Interviewer: How does a nanobody grip a row of beta strands where exposed hydrophobic side chains lie among lysines and acidic groups? That is the problem posed by this site on Prp, the ribosomal processing cysteine protease of Bacillota.

The target is: MIKVQIKRNNKYITQIKIKGHAQFGEYGKDLVCAGVSAVATGICNTLAKKGFLEEKKCAIILKNGNIMIDVYENDEVMQVILETLVISLESFTEDYHQYIKITYEEE

The starting nanobody is: QVKLQESGGGLVQPGGSLRLSCASSVPLSSLLRIGWYRQAPGKQRELVAGINFLRMIKYADSVKGRFTISRDDAKNTVFLQMNSLTTEDTAVYYCNADLLDFGGDDDYWGQGTQVTVSS

Folding the sequences together gives this model.
């Protein structure tokens, strides 16, 4: 199951974690993993190309298929990009709830 | 797998200072972020300060300029220097850590240390 944790402070996203277990041979899970990877990679590349990593406004960790985006200085454009990631992940839960779970936490 | 032990809490007068410590059972270099949350009675737990493995630091707005987070990698310990304390800083303070390798639980929490600011 892919596990997504989203942390917010006063509606602003402060952290996104995406953790996945691949269980090979199950078509619906393989499809969700590919979709999540494509969306998450595109969003992370966008954050980098906008200079948010270089400006130290956020940090991105990619390890063993897991992703963490941690926000250190808020920015309105960054939040639109992060909300796009959240909305994209939420769209998978409607049809694939057995393969992806999203949790929300205030901090 | 990760154990965090807070210390340094106590009773202090308004305007006073305290230094909290959080000892980690693992090297700090293996953590994505380590820091401090606090929870006052009847309130939601809030982030106070965090420091990541790149030494990027964030603070809650309510503590900026008064609190300083630091880390000693040789001692596997993170500190929170708390100056100019007010009664609004009264809370249980918890150490919290994220792992770099994602191999364990999502977050690790200490048991908490009480800070009480009162006359």
């Amino acid at each position: 199951m892919i596990k997504v944790q989203i942390k917010r402070n006063n509606k602003y996203i402060t952290q996104i974690k995406i953790k996945g277990h691949a269980q090979f041979g199950e078509y619906g899970k393989d499809l969700v993993c590919a979709g999540v990877s494509a969306v998450a990679t595109g969003i992370c590349n966008t954050l980098a190309k906008k200079g948010f990593l270089e400006e130290k406004k956020c940090a991105i960790i990619l390890k063993n298929g897991n992703i963490m985006i941690d926000v250190y200085e808020n920015d309105e454009v960054m939040q639109v990009i992060l909300e796009t990631l959240v909305i994209s992940l939420e769209s998978f839960t409607e049809d694939y709830h057995q393969y992806i779970k999203i949790t929300y936490e205030e901090e | 797998q990760v154990k965090l032990q807070e210390s340094g809490g106590g009773l202090v007068q308004p305007g006073g200072s305290l230094r909290l410590s959080c000892a980690s059972s693992v090297p700090l270099s293996s953590l994505l972020r380590i820091g401090w949350y606090r929870q006052a009675p009847g309130k939601q737990r809030e982030l106070v300060a965090g420091i990541n493995f790149l030494r990027m630091i964030k603070y809650a707005d309510s503590v900026k300029g008064r609190f300083t987070i630091s880390r000693d990698d040789a001692k596997n310990t993170v500190f929170l220097q708390m100056n100019s304390l007010t009664t609004e800083d009264t809370a249980v303070y918890y150490c919290n850590a994220d792992l770099l390798d994602f191999g364990g639980d999502d977050d690790y929490w200490g048991q908490g240390t009480q800070v009480t600011v009162s006359s």

Designer: It has to cover the greasy surface while accommodating the surrounding charges. All structures and binding effects here are computed, not measured. Numbering runs sequentially along each chain, without an antibody scheme.

Interviewer: The first candidate is I57Y in CDR2, where the isoleucine only grazes target Y72. What happens?

Designer: Predicted binding is much weaker. The tyrosine also just brushes Y72, and binder D105 gains a backbone hydrogen bond to target K19. These contacts don't explain the loss.

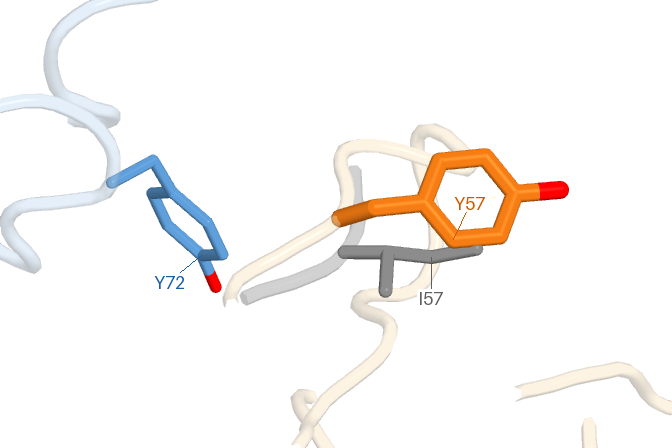
I57Y beside target Y72, with the old side chain gray, the new one orange and target residues blue. Only one of the repeated predictions is pictured each time, with dashes for its possible hydrogen bonds; the text counts only contacts that most of the models share.

Interviewer: What about R33D with M56L? R33 in CDR1 forms salt bridges with target D70 and E107, close to the like-charged K7. M56 in CDR2 rests against target K56, A59 and Y72.

Designer: The pair gives far weaker predicted binding, and the nanobody cannot be placed reliably. Aspartate may repel the target's acids, though the leucine could also contribute.

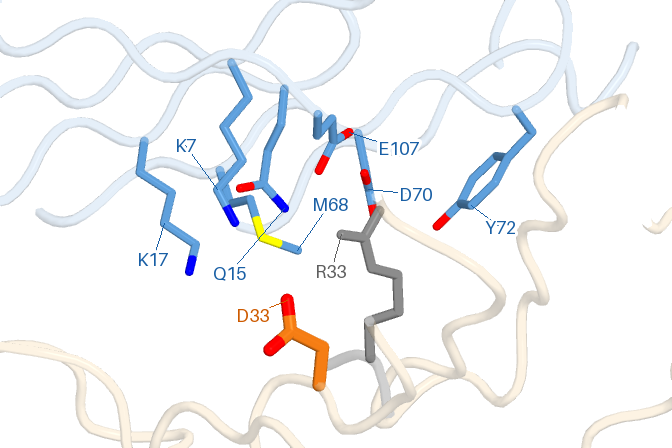
R33D among target K7, M68, D70 and E107.

Interviewer: And L100F in CDR3, where the leucine hardly reaches target K63?

Designer: Predicted binding is weaker. The ring lies against K63, but binder F102 loses contact with target M68. The extra bulk may shift the loop off that hydrophobic surface.

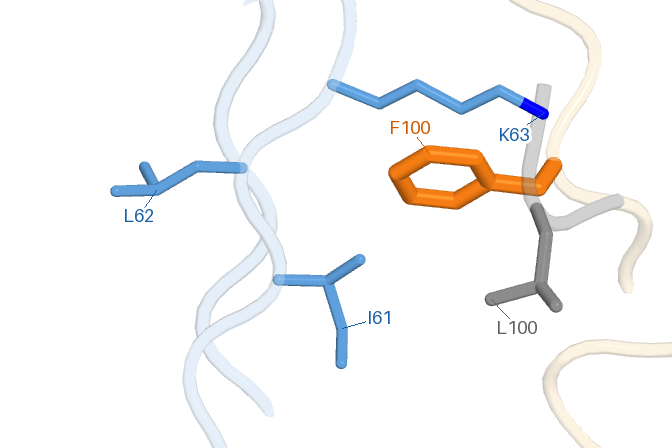
L100F near target I61, L62 and K63.

Interviewer: Next come R33G, replacing the arginine paired with target D70 and E107, and F53Y, at a CDR2 ring lying on target I61.

Designer: Predicted binding becomes much weaker. Y53 still covers I61, but G33 has no lasting contact. Although binder L100 gains packing on target K63, framework L47 loses its backbone hydrogen bond to target E107, and binder N52 its packing on target Y72. Glycine may leave a gap or loosen the loop, but neither change is tested alone.

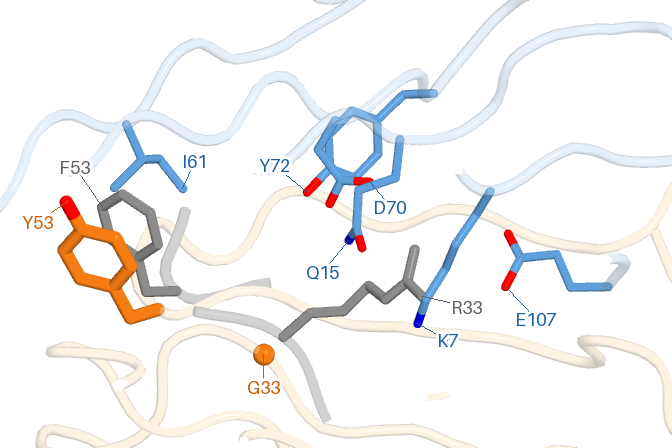
R33G and F53Y with target I61, D70, Y72 and E107.

Interviewer: How about L32V with F102N? L32 in CDR1 touches target I61 and M68, while F102 in CDR3 covers target N66, I67 and M68.

Designer: Predicted binding is stronger, making this the current lead. V32 keeps the leucine's partners, and N102 only skims target K19 and N66. Binder L100 now settles onto target I61, N66 and I67. Smaller neighbors may give it room, though the credit belongs to the pair.

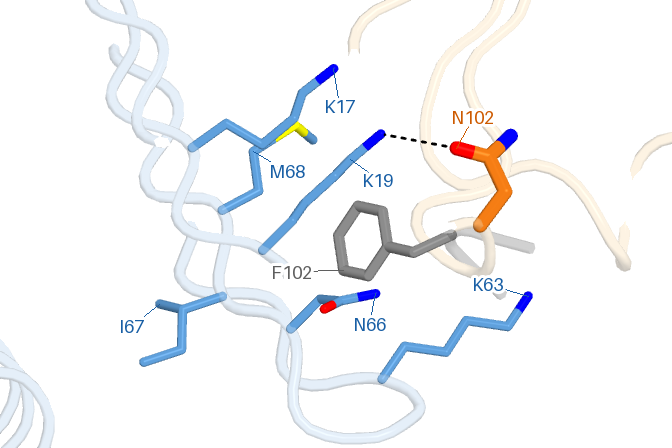
F102N beside target K19, N66, I67 and M68.

Interviewer: On that lead, what do K58N and D101E do? K58 in CDR2 forms a salt bridge with target D70, hydrogen-bonds to the backbone of V71 and leans on Y72. D101 in CDR3 lightly touches target K63, N64 and N66.

Designer: They leave predicted binding far weaker. N58 keeps only the Y72 contact. E101 gains a backbone hydrogen bond to target K19, while binder G104 loses its own. The likeliest cost is losing lysine's reach and charge.

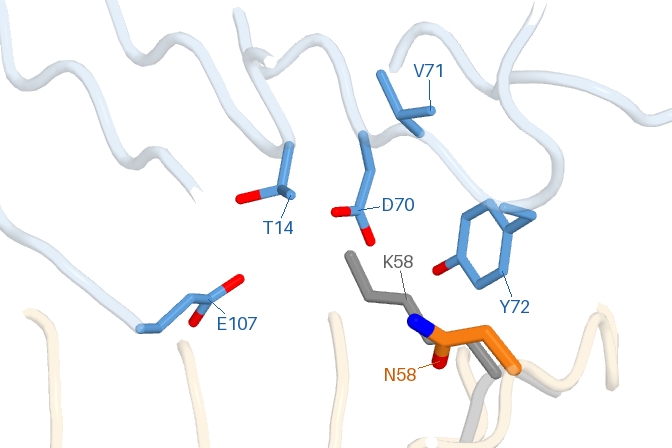
K58N facing target D70, V71 and Y72.

Interviewer: Take R33I with M56L. In this lead, R33 pairs with target D70 near K7, and M56 lies against target K56, A59 and Y72.

Designer: Here predicted binding is weaker. I33 reaches target M68, but L56 misses A59. Framework Y37 and L47 lose their hydrogen bonds to target E107, as does binder G104 to target K19. Either new shape could be nudging the nanobody out of position.

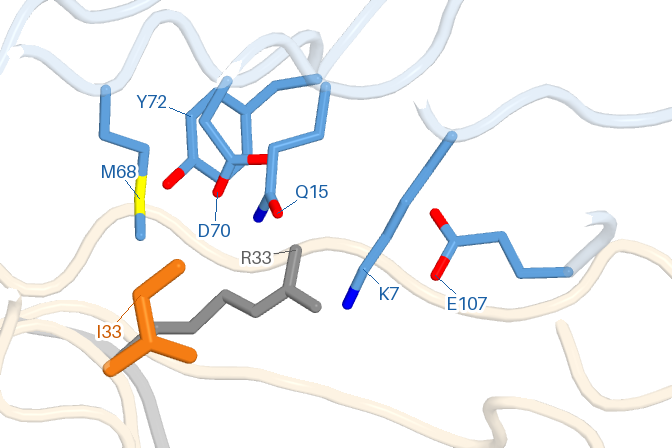
R33I among target K7, M68, D70 and E107.

Interviewer: What of N52I? That CDR2 asparagine both hydrogen-bonds to target Y72 and presses against it.

Designer: Predicted binding is much weaker, with no dependable bound arrangement. Isoleucine's side chain cannot hydrogen-bond, so the change probably removes a polar anchor.

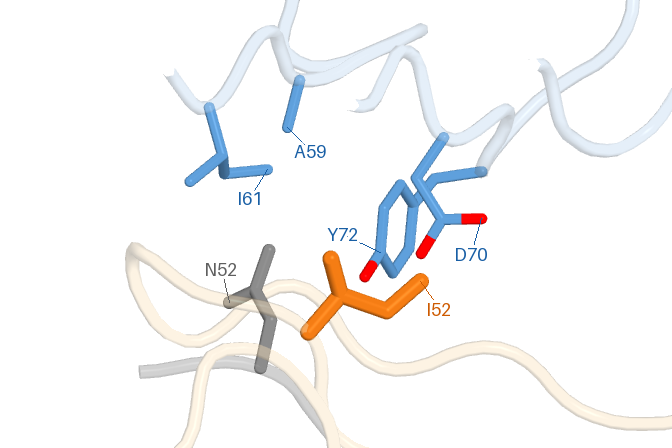
N52I, overlaid on the earlier design's pose, near target A59, I61, D70 and Y72.

Interviewer: And D101N with G103Q in CDR3? D101 grazes target K63, N64 and N66, and G103 has no regular partner.

Designer: Predicted binding is essentially unchanged, so neither is kept. N101 makes a backbone hydrogen bond to target K19, while Q103 stays unengaged. Neither side chain seems to contribute much in this lead.

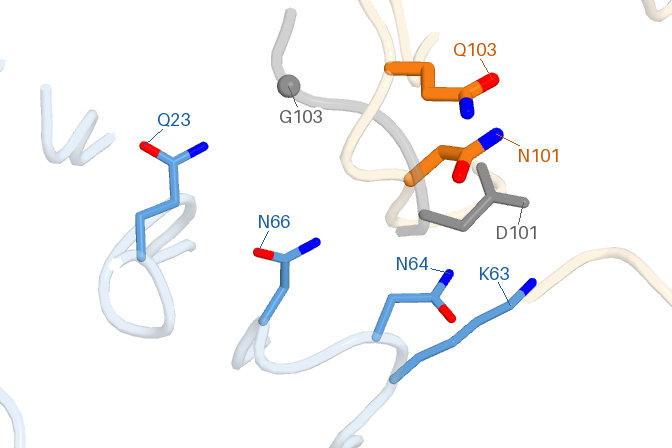
D101N and G103Q with target K63, N64 and N66.

Interviewer: Consider V32F with N102W. V32 sits on target I61 and M68, and N102 skims target K19 and N66.

Designer: Predicted binding stays about level, and the lead stands. F32 adds target A59 and D70, and W102 spreads over target K17, I18, K19, N66 and M68. However, binder L100 lets go of target N66, I67 and M68, so the rings may simply trade one set of contacts for another.

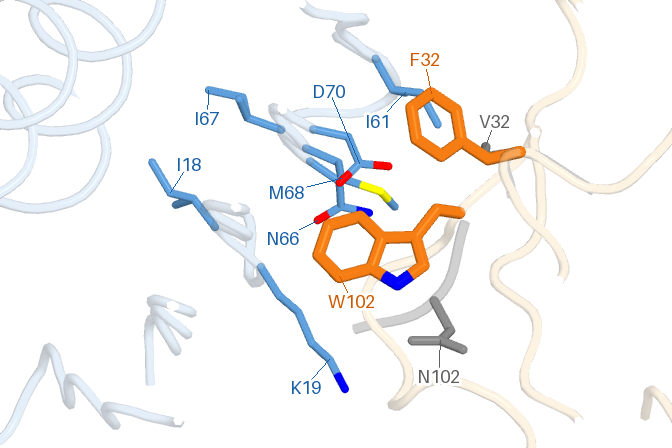
V32F and N102W near target K19, I61, N66 and M68, with the old binder overlaid on the new pose.

Interviewer: What does M56V do, at the methionine spanning target K56, A59 and Y72?

Designer: It makes predicted binding far weaker, and no trustworthy pose emerges. Valine is short and branches near the backbone, so it probably cannot follow the surface as flexible methionine does.

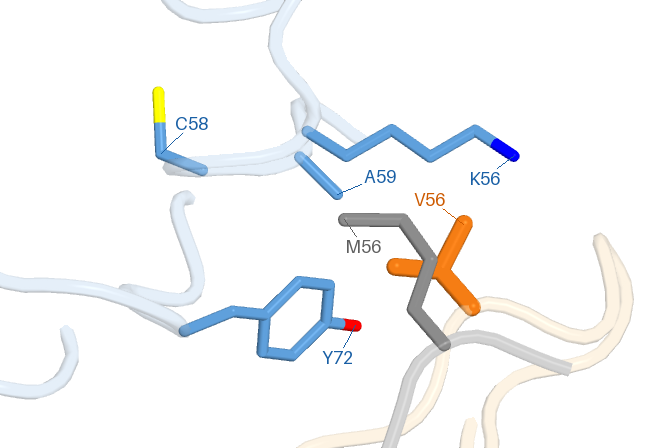
M56V beside target K56, C58, A59 and Y72.

Interviewer: Then F53P with D101E? F53 rests on target I61, and D101 brushes target K63, N64 and N66.

Designer: There is little difference in predicted binding, and the lead stays. P53 loses steady contact. E101 gains a salt bridge to target K63 and a backbone hydrogen bond to K19, while binder L99 gains a backbone bond to target K17. Gains and losses may cancel.

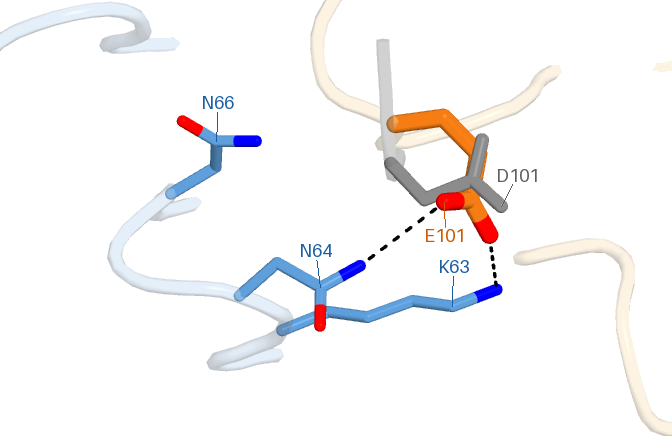
D101E near target K63, N64 and N66.

Interviewer: How does M56F fare with N102D? M56 covers target K56, A59 and Y72, while N102 just reaches target K19 and N66.

Designer: Predicted binding comes out weaker. F56 retains methionine's partners and D102 hydrogen-bonds to N66, so the contacts offer no clear cause. The rigid ring might fit less well, but its effect isn't isolated.

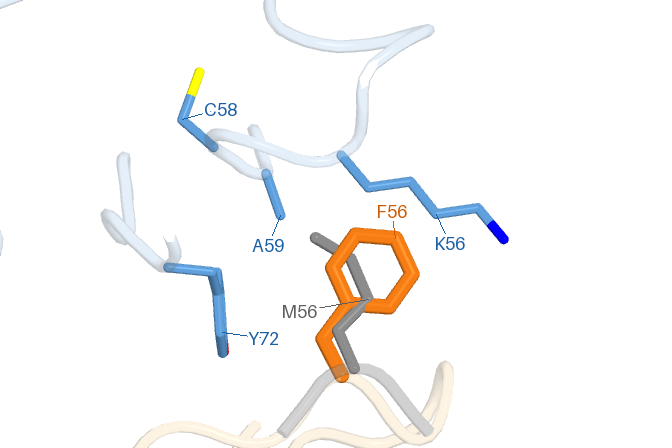
M56F against target K56, A59 and Y72.

Interviewer: What about R33V alone, replacing the arginine that pairs with target D70 beside K7?

Designer: Predicted binding is stronger, and this becomes the current lead. V33 nestles against target M68. Hydrophobic contact and relief from K7 repulsion plausibly outweigh losing arginine's salt bridge, along with binder D107's bridge to K7 and G104's backbone bond to target K19. Isoleucine also reached M68, so its extra bulk or the accompanying M56L may explain that candidate's different result.

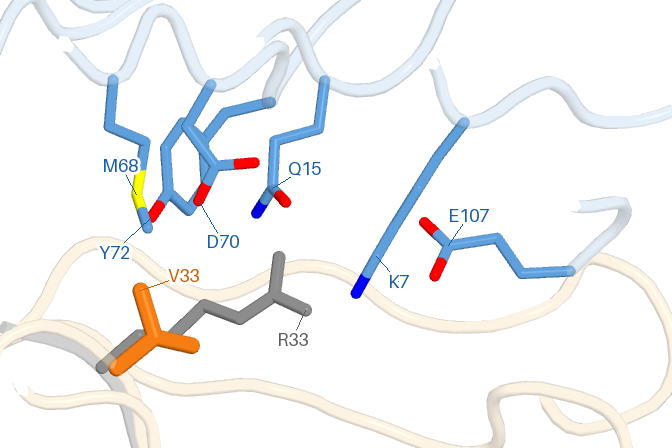
R33V among target K7, M68 and D70.

Interviewer: In this lead, binder N102 hydrogen-bonds to target N66. What follows from N102S?

Designer: Predicted binding holds about steady, and asparagine stays. Serine only grazes target K19 and N66, suggesting that the hydrogen bond is worth little.

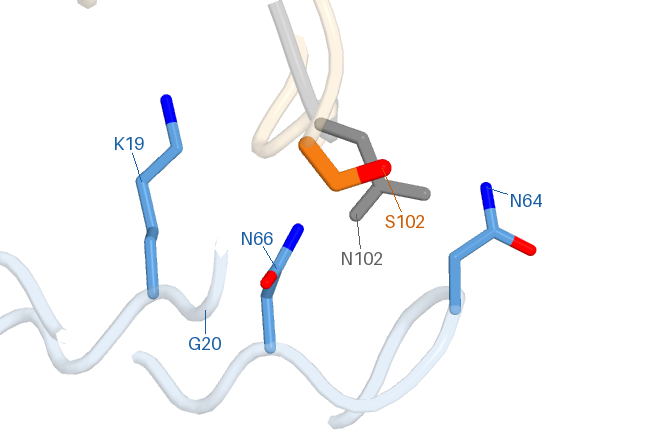
N102S near target K19, N64 and N66.

Interviewer: And I57V, at the isoleucine that brushes target Y72?

Designer: Predicted binding is much the same, so it isn't adopted. Valine touches Y72 just as lightly. Given the tyrosine result, this position may prefer a compact, branched side chain for the nanobody's own structure.

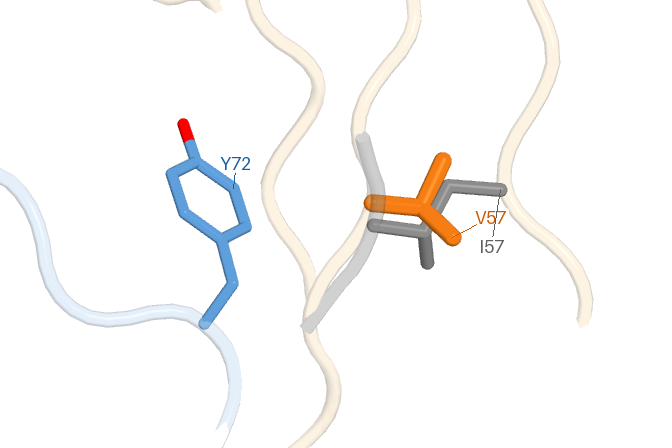
I57V beside target Y72.

Interviewer: What about L100I with D101E? L100 now contacts target K17, I61, K63, N66, I67 and M68, with a backbone hydrogen bond to N66. D101 has a salt bridge to target K63 and a backbone bond to K19.

Designer: Predicted binding turns much weaker. I100 keeps only packing on I61, N66 and M68, and E101 merely skims K19 and N66. Binder D98 leaves target M68, though binder G104 regains its K19 bond. Since D101E was tolerated alongside F53P, isoleucine's branching is a reasonable suspect, but that was in a different lead.

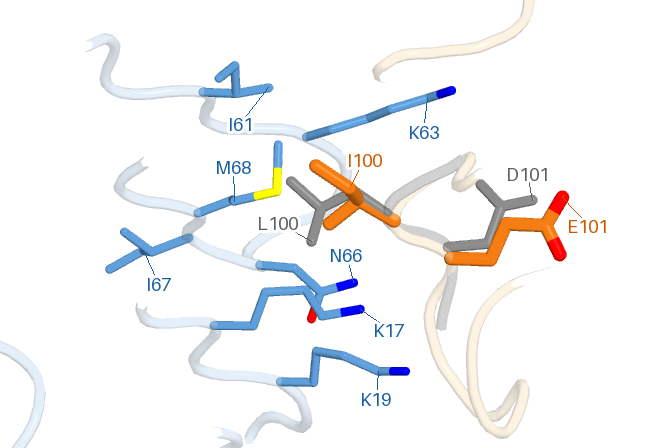
L100I and D101E with target K19, I61, K63, N66 and M68.

Interviewer: And L99N with D106S in CDR3? L99 makes a backbone hydrogen bond to target K63, and D106 a salt bridge with target K19.

Designer: Together they give stronger predicted binding, and both are kept. N99 preserves the backbone bond, S106 hydrogen-bonds to target K17 and K19, and binder G104 recovers its backbone bond to K19. The loop may sit more comfortably along these lysines, though neither change can be credited alone.

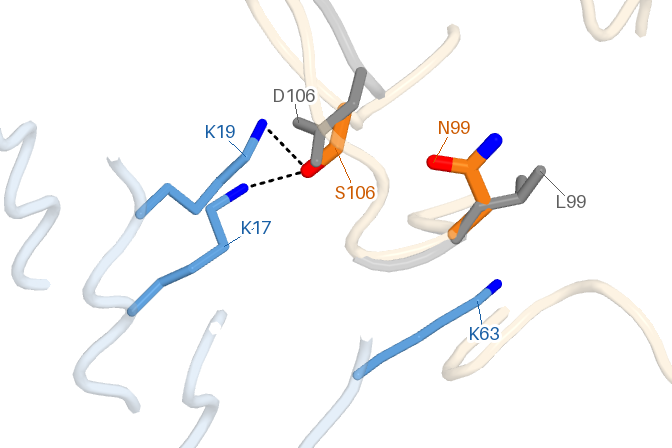
L99N and D106S near target K17, K19 and K63.

Interviewer: Which design is best overall?

Designer: That one, carrying L32V, R33V, L99N, F102N and D106S. Its predicted binding is far stronger than the starting nanobody's, and its interface is modelled with confidence.

Its sequence is: QVKLQESGGGLVQPGGSLRLSCASSVPLSSLVVIGWYRQAPGKQRELVAGINFLRMIKYADSVKGRFTISRDDAKNTVFLQMNSLTTEDTAVYYCNADNLDNGGDSDYWGQGTQVTVSS

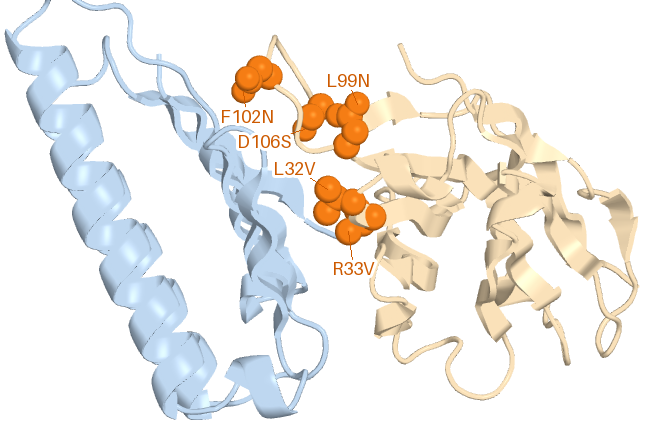
The whole final complex, with the target pale blue, the binder pale orange and side chains that differ from the start as orange spheres.

Interviewer: So what does this target want from a binder?

Designer: The predictions favor modest aliphatic side chains over target I61 and M68: valines at binder positions 32 and 33, and leucine at 100, with a small polar neighbor at 102. Around target Y72, they favor the binder's hydrogen-bonding N52, flexible M56 and long, positive K58, which reaches target D70. Framework Y37 and L47 hold target E107.

Along target K17, K19 and K63, the favored CDR3 combines acidic D98 and D101 with S106 and backbone hydrogen bonds. Not every salt bridge needs keeping, since those at binder positions 33 and 106 disappear as predicted binding strengthens.

The predictions disfavor isoleucine at 52, valine at 56, and the aromatic rings tried at 57 and 100. Paired changes also caution against aspartate or glycine at 33, asparagine at 58 and isoleucine at 100. Added bulk appears to gain nothing when it displaces a well-seated neighbor.